# Mutating a nanobody against ThiS

A single tyrosine, set on a strand just ahead of two glycines, is the only aromatic residue at our site on ThiS, a thiamine biosynthesis protein from Acinetobacter. The binder is a nanobody.

Target sequence: MSEINIQIEAYGGVTRFLPAETIHLKVENPIQVEQVLNQLIKKHPQAEQAVSLCACAIGENIISRQNTIDLDCTLVLLSPVAGG

Starting nanobody: QVQLVESGGGLVQAGGSLRLSCAASGFTSSRVLMNWFRRAPGKEREFVAAIFGRKGIPFYTDSVQGRFTISRDHAKNTVSLQMNSLRPEDTAVYYCAAALEGLADGAGYWGQGTRVTVSA

A model of the two together, with the target as the first chain:
């Protein structure tokens, strides 16, 4: 079974619902971004709504949740600063 | 110490344009989410636009999409918001905010705001 490691890097309001330490997910290869986010939400159910509202990026390129990931990478979750 | 100072607010007629600027200091990392928020009279602050990274990936709330453009000058460490086709409902105090890598609990640094008034 082929697996890859996805690191989650989060900015803004979504960080209220995720742990402070770096999140790594071992996932099947290939995998859609949406399924990576489903695994993240399964581990942190309290983050579901915030994660659902995030924009997603790999590197500095916006990606859709339907995009396929086929190598180790950092998935960036972007949400506005909280308290706004 | 992180500081954010907004400028460029003023009075403008509906249909007009303004350009806001946010001068940032106290950090040099390109991995930062810069935000613009606004607070209309009698309302809570709401998200307007954000830009991430050195290449500048922009995001907008629906009501400003196509009218506002956020941009970042990394060398000057400034973020701008070009506001075109302004409407009276855009009247608000506009705030710059920064979310740095590693900040928890949705935290960010905030400026003091710049006032924009759009007259009918």
């Amino acid at each position: 079974m082929s697996e890859i490691n996805i690191q989650i890097e989060a900015y803004g309001g979504v960080t209220r619902f995720l742990p402070a330490e770096t999140i790594h997910l071992k996932v099947e290869n290939p995998i859609q971004v949406e399924q990576v986010l489903n695994q993240l939400i399964k581990k942190h159910p309290q983050a579901e709504q915030a994660v659902s509202l995030c924009a997603c990026a790999i590197g500095e390129n916006i990606i859709s949740r339907q995009n396929t990931i086929d190598l180790d990478c950092t998935l960036v979750l972007l949400s506005p600063v909280a308290g706004g | 110490q992180v500081q954010l100072v907004e400028s460029g607010g003023g009075l403008v007629q509906a249909g007009g344009s303004l350009r806001l600027s946010c001068a940032a200091s106290g950090f040099t990392s390109s991995r930062v989410l810069m935000n613009w928020f606004r607070r209309a009279p009698g309302k809570e602050r709401e998200f307007v636009a954000a830009i991430f990274g050195r290449k500048g990936i922009p995001f907008y709330t629906d009501s400003v999409q196509g009218r506002f453009t956020i941009s970042r000058d990394h060398a000057k460490n400034t973020v701008s918001l070009q506001m075109n086709s302004l409407r009276p409902e855009d009247t608000a105090v506009y705030y710059c905010a920064a979310a740095l890598e590693g900040l928890a609990d949705g935290a960010g640094y905030w400026g003091q705001g710049t006032r924009v008034t759009v007259s009918a």

Every structure and binding outcome here is a prediction, with no affinity measurement behind it. Numbering runs sequentially along each chain and follows no antibody scheme. All mutations are in the binder, and target residues are always marked as such.

At the start, L33, F52 and E101 gather around that tyrosine, target Y11, and R31 forms a salt bridge with target E9. CDR2 covers the hydrophobic target residues A55, I62, V76 and L78 and hydrogen-bonds to target E60 and N61. Each mutant is made from, and compared with, the current lead, initially this starting design.

1. For the A107F mutant, the interface is predicted to bind better. The CDR3 alanine only grazes target V81, whereas phenylalanine lies against target G12 and P80, a surface that plausibly suits a flat ring. L33 and F59 also reach target P80, and N35 moves its hydrogen bond from the backbone of target V81 to that of P80. This becomes the current lead.

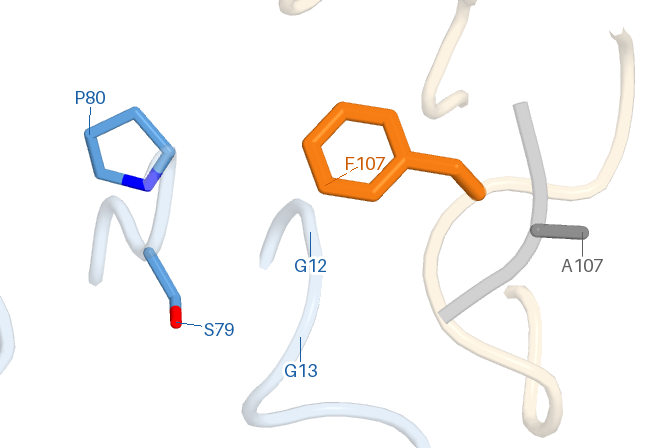
A107F beside target G12 and P80, with the old side chain gray, the new one orange and target residues blue. Dashes in these pictures mark polar contacts in a single prediction; the text counts only contacts that most of the models share.

2. If K55Q/G106Q is tested, it should come out far behind the current lead. Q55 gives up the lysine's hydrogen bonds to target E60 and N61, while Q106 trades a backbone hydrogen bond to target T15 for contact with target R16. Either loss could matter.

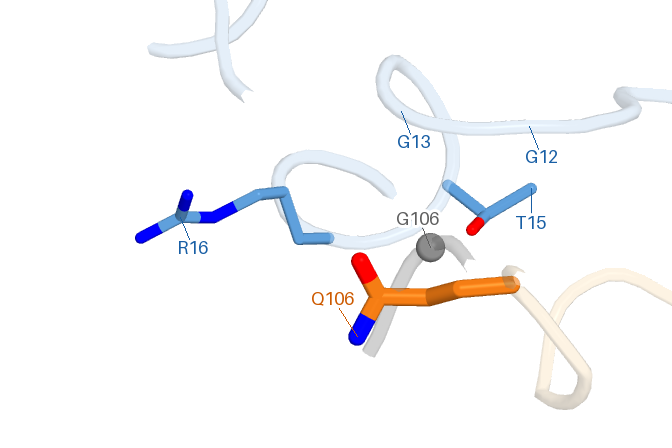
G106Q with target G12, G13, T15 and R16.

3. For N35I/E101N, the predicted affinity declines sharply. N101 still meets target E9 and Y11, but isoleucine cannot replace the hydrogen bond from N35 to the backbone of target P80. L33 and F59 lose that proline too, and G102 loses its backbone bond to target A10. I suspect position 35, though this pair cannot settle it.

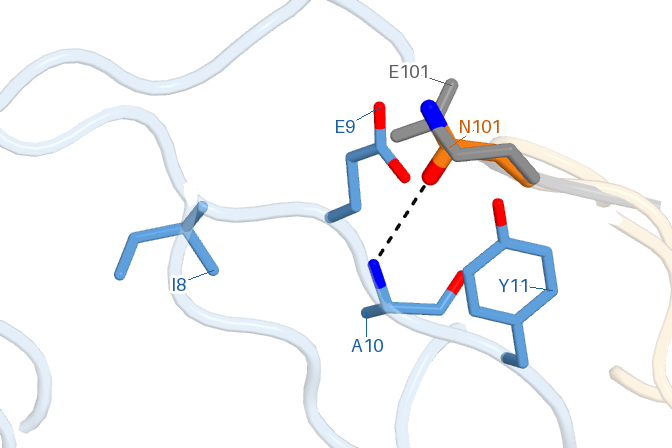
E101N with target E9, A10 and Y11.

4. With L33N, the modelled interface binds far worse. The leucine touches both target Y11 and P80, and a polar amide probably fits poorly between those rings. The mutant has no reliable placement, so there are no new contacts to inspect.

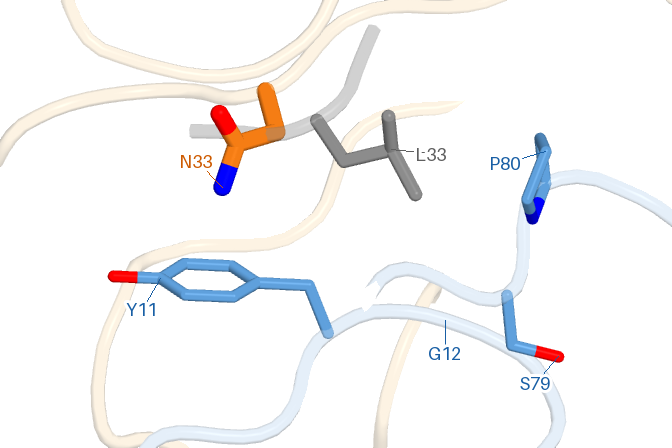
L33N laid onto the earlier design's pose, near target Y11 and P80.

5. F52V should finish far behind the current lead. The phenylalanine spans target Y11, V76 and L78, and with valine no convincing binding mode emerges. Valine is hydrophobic too, but presumably too short to cover this patch.

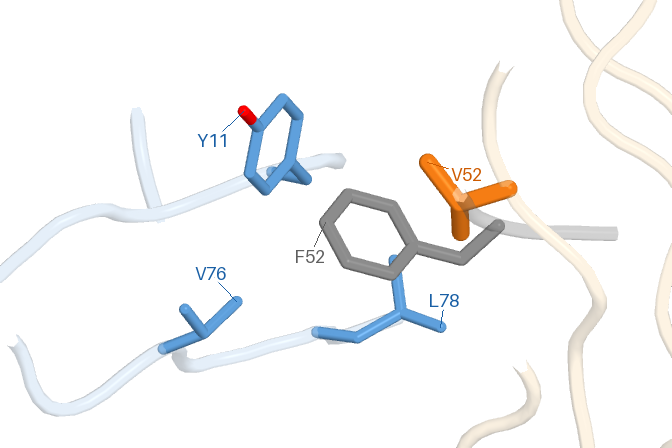
F52V with target Y11, V76 and L78.

6. For F52M/R54K, the computed affinity falls steeply, and the pose is uncertain. R54 bonds to target E60 through its backbone, which lysine could also do. That makes the missing ring against target Y11, V76 and L78 the likelier cause.

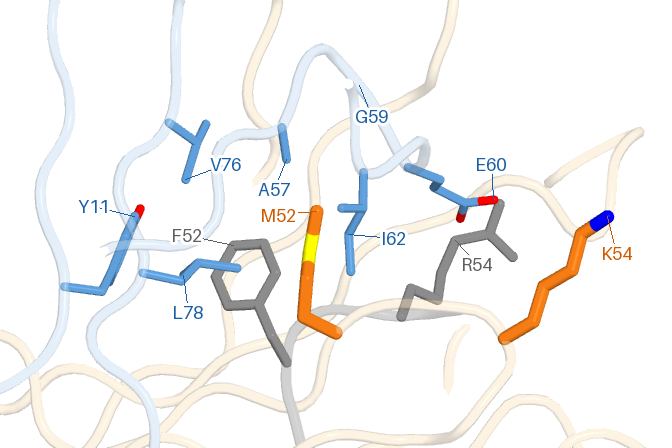
F52M/R54K with target Y11, E60, V76 and L78.

7. The G53K/G106L/F107N interface is expected to bind far worse. Bulky side chains replace glycines near target E60 and T15, and the ring on target G12 and P80 disappears. Crowding and lost packing are both plausible, but there is no dependable structure to distinguish them.

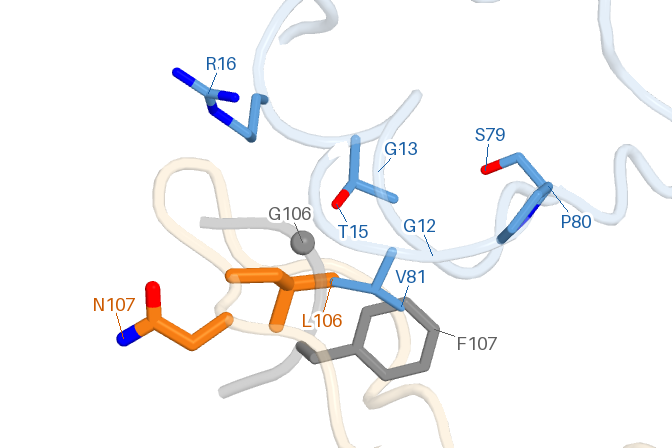
G106L/F107N with target G12, T15, R16 and P80.

8. If A99S/F107A is tested, it should trail the current lead. A99 only brushes target Y11 and G12, and serine adds a hydrogen bond to the latter's backbone. But A107 makes no lasting contact, and L33, N35 and F59 all lose their links to target P80. The new bond apparently cannot make up for the ring.

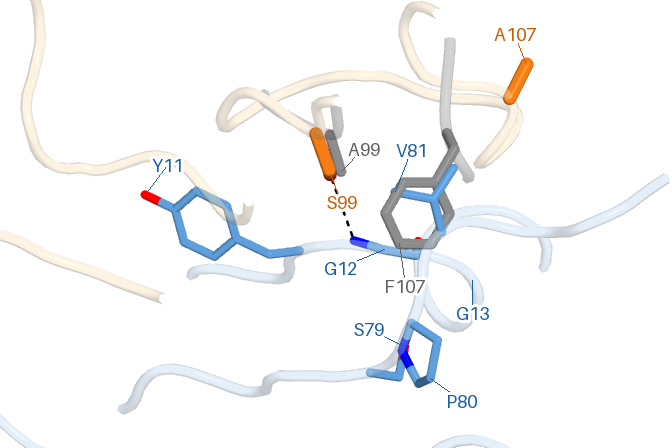
A99S/F107A with target Y11, G12 and P80.

9. For L103R/G106D, the predicted affinity declines. D106 keeps the backbone bond to target T15 and adds contact with target G13 and R16. Position 103, however, loses its own bond to target T15 and only skims target A20, while K55 loses its bond to target N61. The contacts single out no cause.

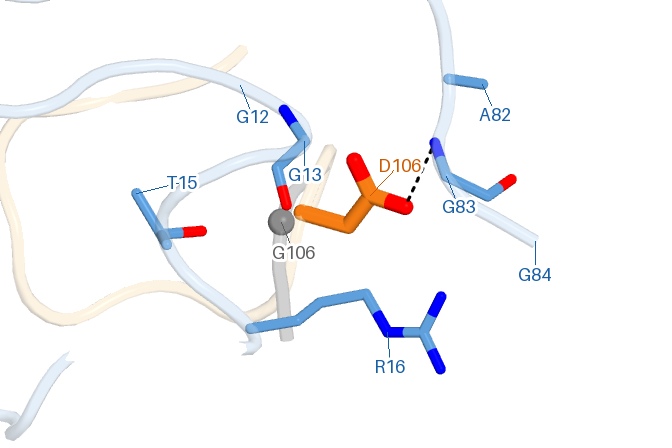
G106D with target G13, T15 and R16.

10. With F59D/G102L, the interface is computed to bind far worse, and the nanobody cannot be placed with confidence. F59 covers target A55, I62, L78 and P80, where burying a carboxylate should be costly. Leucine may also strain CDR3 where G102 pairs with the backbone of target A10.

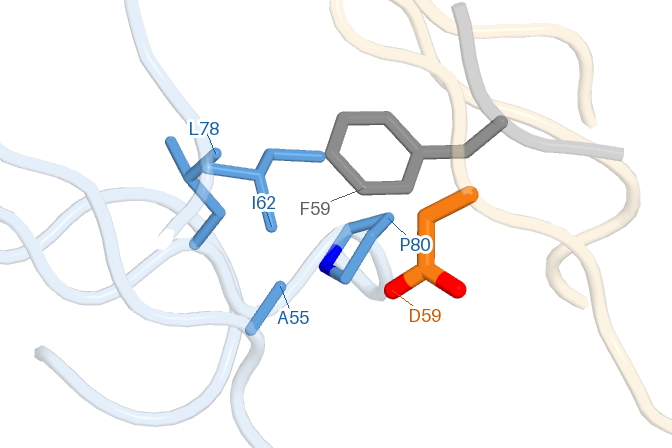
F59D with target A55, I62, L78 and P80.

11. F52W/E101P/F107L should come out behind the current lead. W52 retains target Y11, V76 and L78, and P101 retains target E9 and Y11. L107, though, leaves target P80 and hardly reaches target G12. Also gone are the bonds from N35 to target P80 and from G102 to target A10, and the contact of I57 with target E60. Position 107 is the natural suspect, but it is not isolated here.

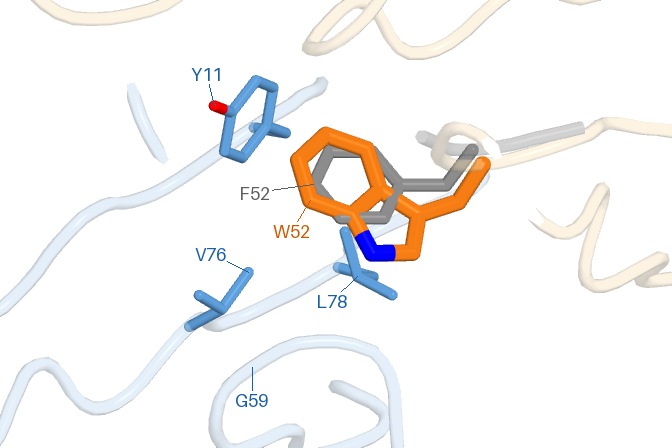
F52W with target Y11, V76 and L78.

12. For D105G, the modelled affinity drops sharply. Aspartate and glycine both lie at the fringe of target T15 and R16, so direct contacts do not explain it. Elsewhere, L33 loses target P80 and G102 loses its bond to target A10, perhaps because glycine loosens CDR3.

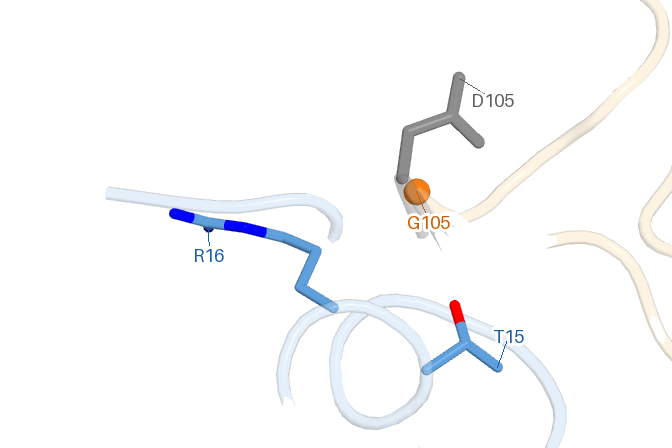
D105G with target T15 and R16.

13. For A99S/E101P, the interface is predicted to bind better. Serine again bonds to the backbone of target G12, this time with F107 present. Proline stays on target Y11, removes a negative charge near target E9 and may stiffen the loop. A104 now meets target A20. The backbone bonds from G102 to target A10 and from L103 to target T15 disappear, so neither seems essential. Both mutations enter the current lead, with their separate shares unknown.

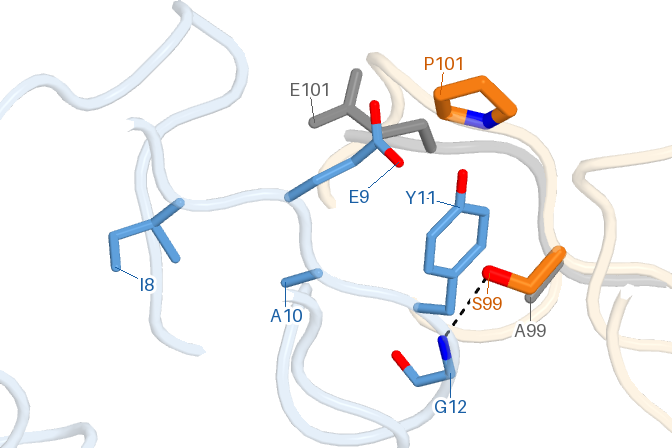
A99S/E101P with target E9, Y11 and G12.

14. If L33K/G53A is tested, it should fall far behind the current lead. Lysine brings a charge to where leucine sits against target Y11 and P80, and alanine adds a methyl near target E60. No trustworthy pose results. As with L33N, a polar residue at 33 looks unwelcome, although losing G53 may contribute.

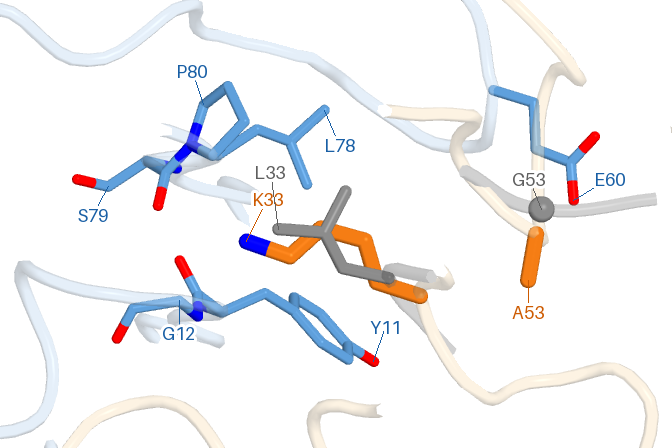
L33K/G53A laid onto the earlier design's pose, near target Y11, E60 and P80.

15. For F107L, the expected affinity declines steeply. Leucine touches target G12 but misses target P80, and N35 loses both its hydrogen bond and its packing there. This single mutation suggests that position 107 needs the ring's reach and shape as well as its hydrophobicity.

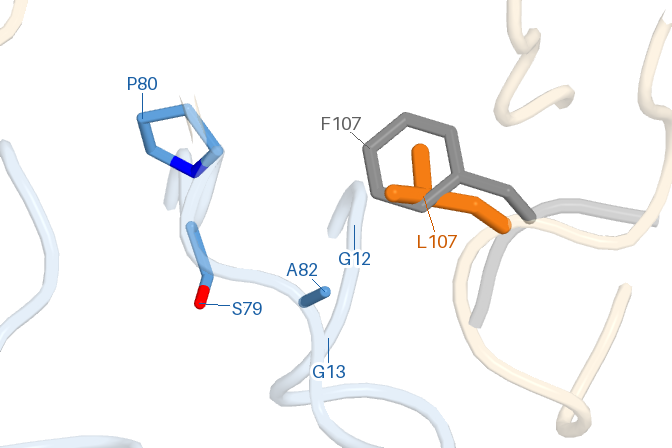
F107L with target G12, G13 and P80.

16. With N35L, the modelled interface binds far worse. Leucine still rests on target P80, but its side chain cannot bond to the backbone, and L33 slips off that proline. F107 gains target G13 and A82, evidently without compensating. Since leucine and asparagine are similar in size, the amide is probably what matters.

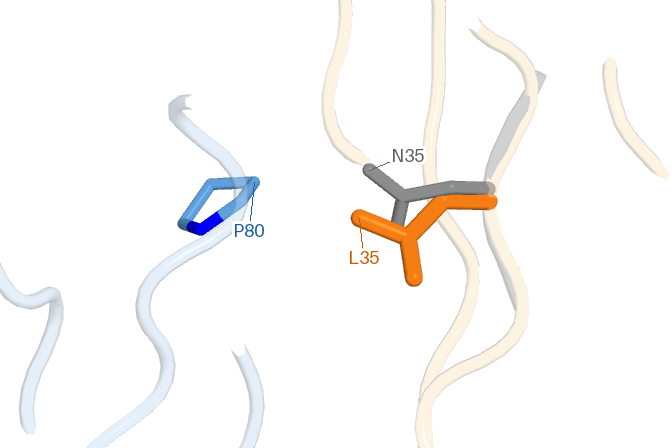
N35L with target P80.

17. P58T/L103G/A104R should come out ahead of the current lead. Before and after, position 58 has no persistent contact, 103 only grazes target T15, and 104 lies against target A20. The visible gain is S99 settling onto target Y11. A subtle loop adjustment is possible, but the contacts explain little, and no one mutation can take the credit. All three are kept.

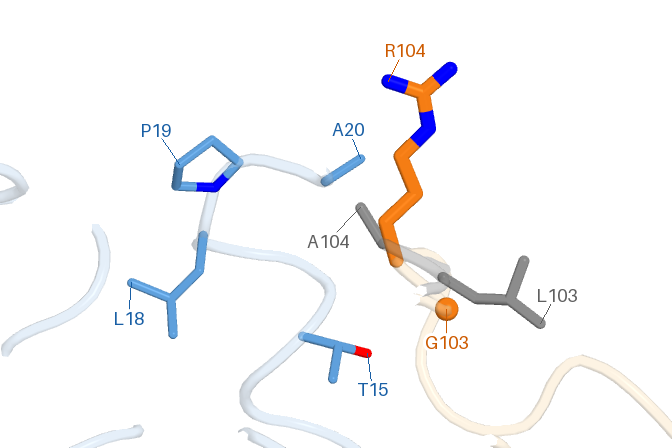
L103G/A104R with target T15, L18, P19 and A20.

That last mutant is the best design overall. It carries P58T/A99S/E101P/L103G/A104R/A107F and is predicted to bind far better than the start.

Final nanobody: QVQLVESGGGLVQAGGSLRLSCAASGFTSSRVLMNWFRRAPGKEREFVAAIFGRKGITFYTDSVQGRFTISRDHAKNTVSLQMNSLRPEDTAVYYCAASLPGGRDGFGYWGQGTRVTVSA

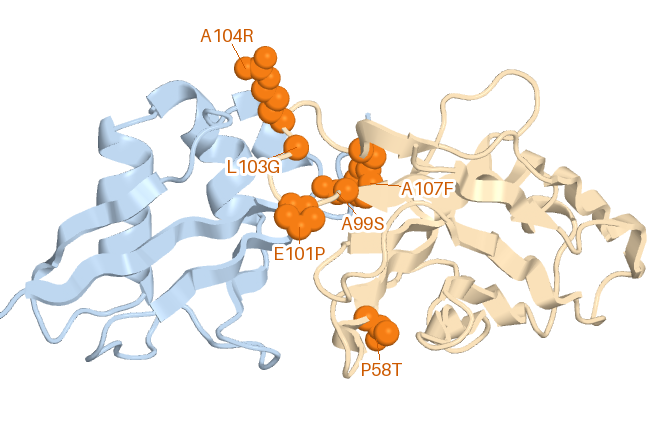
The final complex, with the target pale blue, the binder pale orange and side chains that differ from the start as orange spheres.

The predictions favor a binder that encloses target Y11 and P80 and covers the adjoining hydrophobic strands. That means leucine at 33 between the two rings, phenylalanine at 107 over target G12 and P80, and aromatic side chains at 52 and 59 around target L78. Single mutations support the choices at 33, 52 and 107, while the case for 59 rests on a double mutant.

Among polar contacts, they favor asparagine at 35 bonding to the backbone of target P80, and serine at 99 bonding to that of target G12, together with proline at 101. Every lead also keeps R31 paired with target E9, CDR2 bonded to target E60 and N61, and G106 bonded to target T15. Positions 58, 103 and 104 have some room for change.

They disfavor polar or charged residues on the hydrophobic patch, smaller aliphatic replacements for its rings, a nonpolar residue at 35, and glycine at 105, even though the aspartate there scarcely meets the target.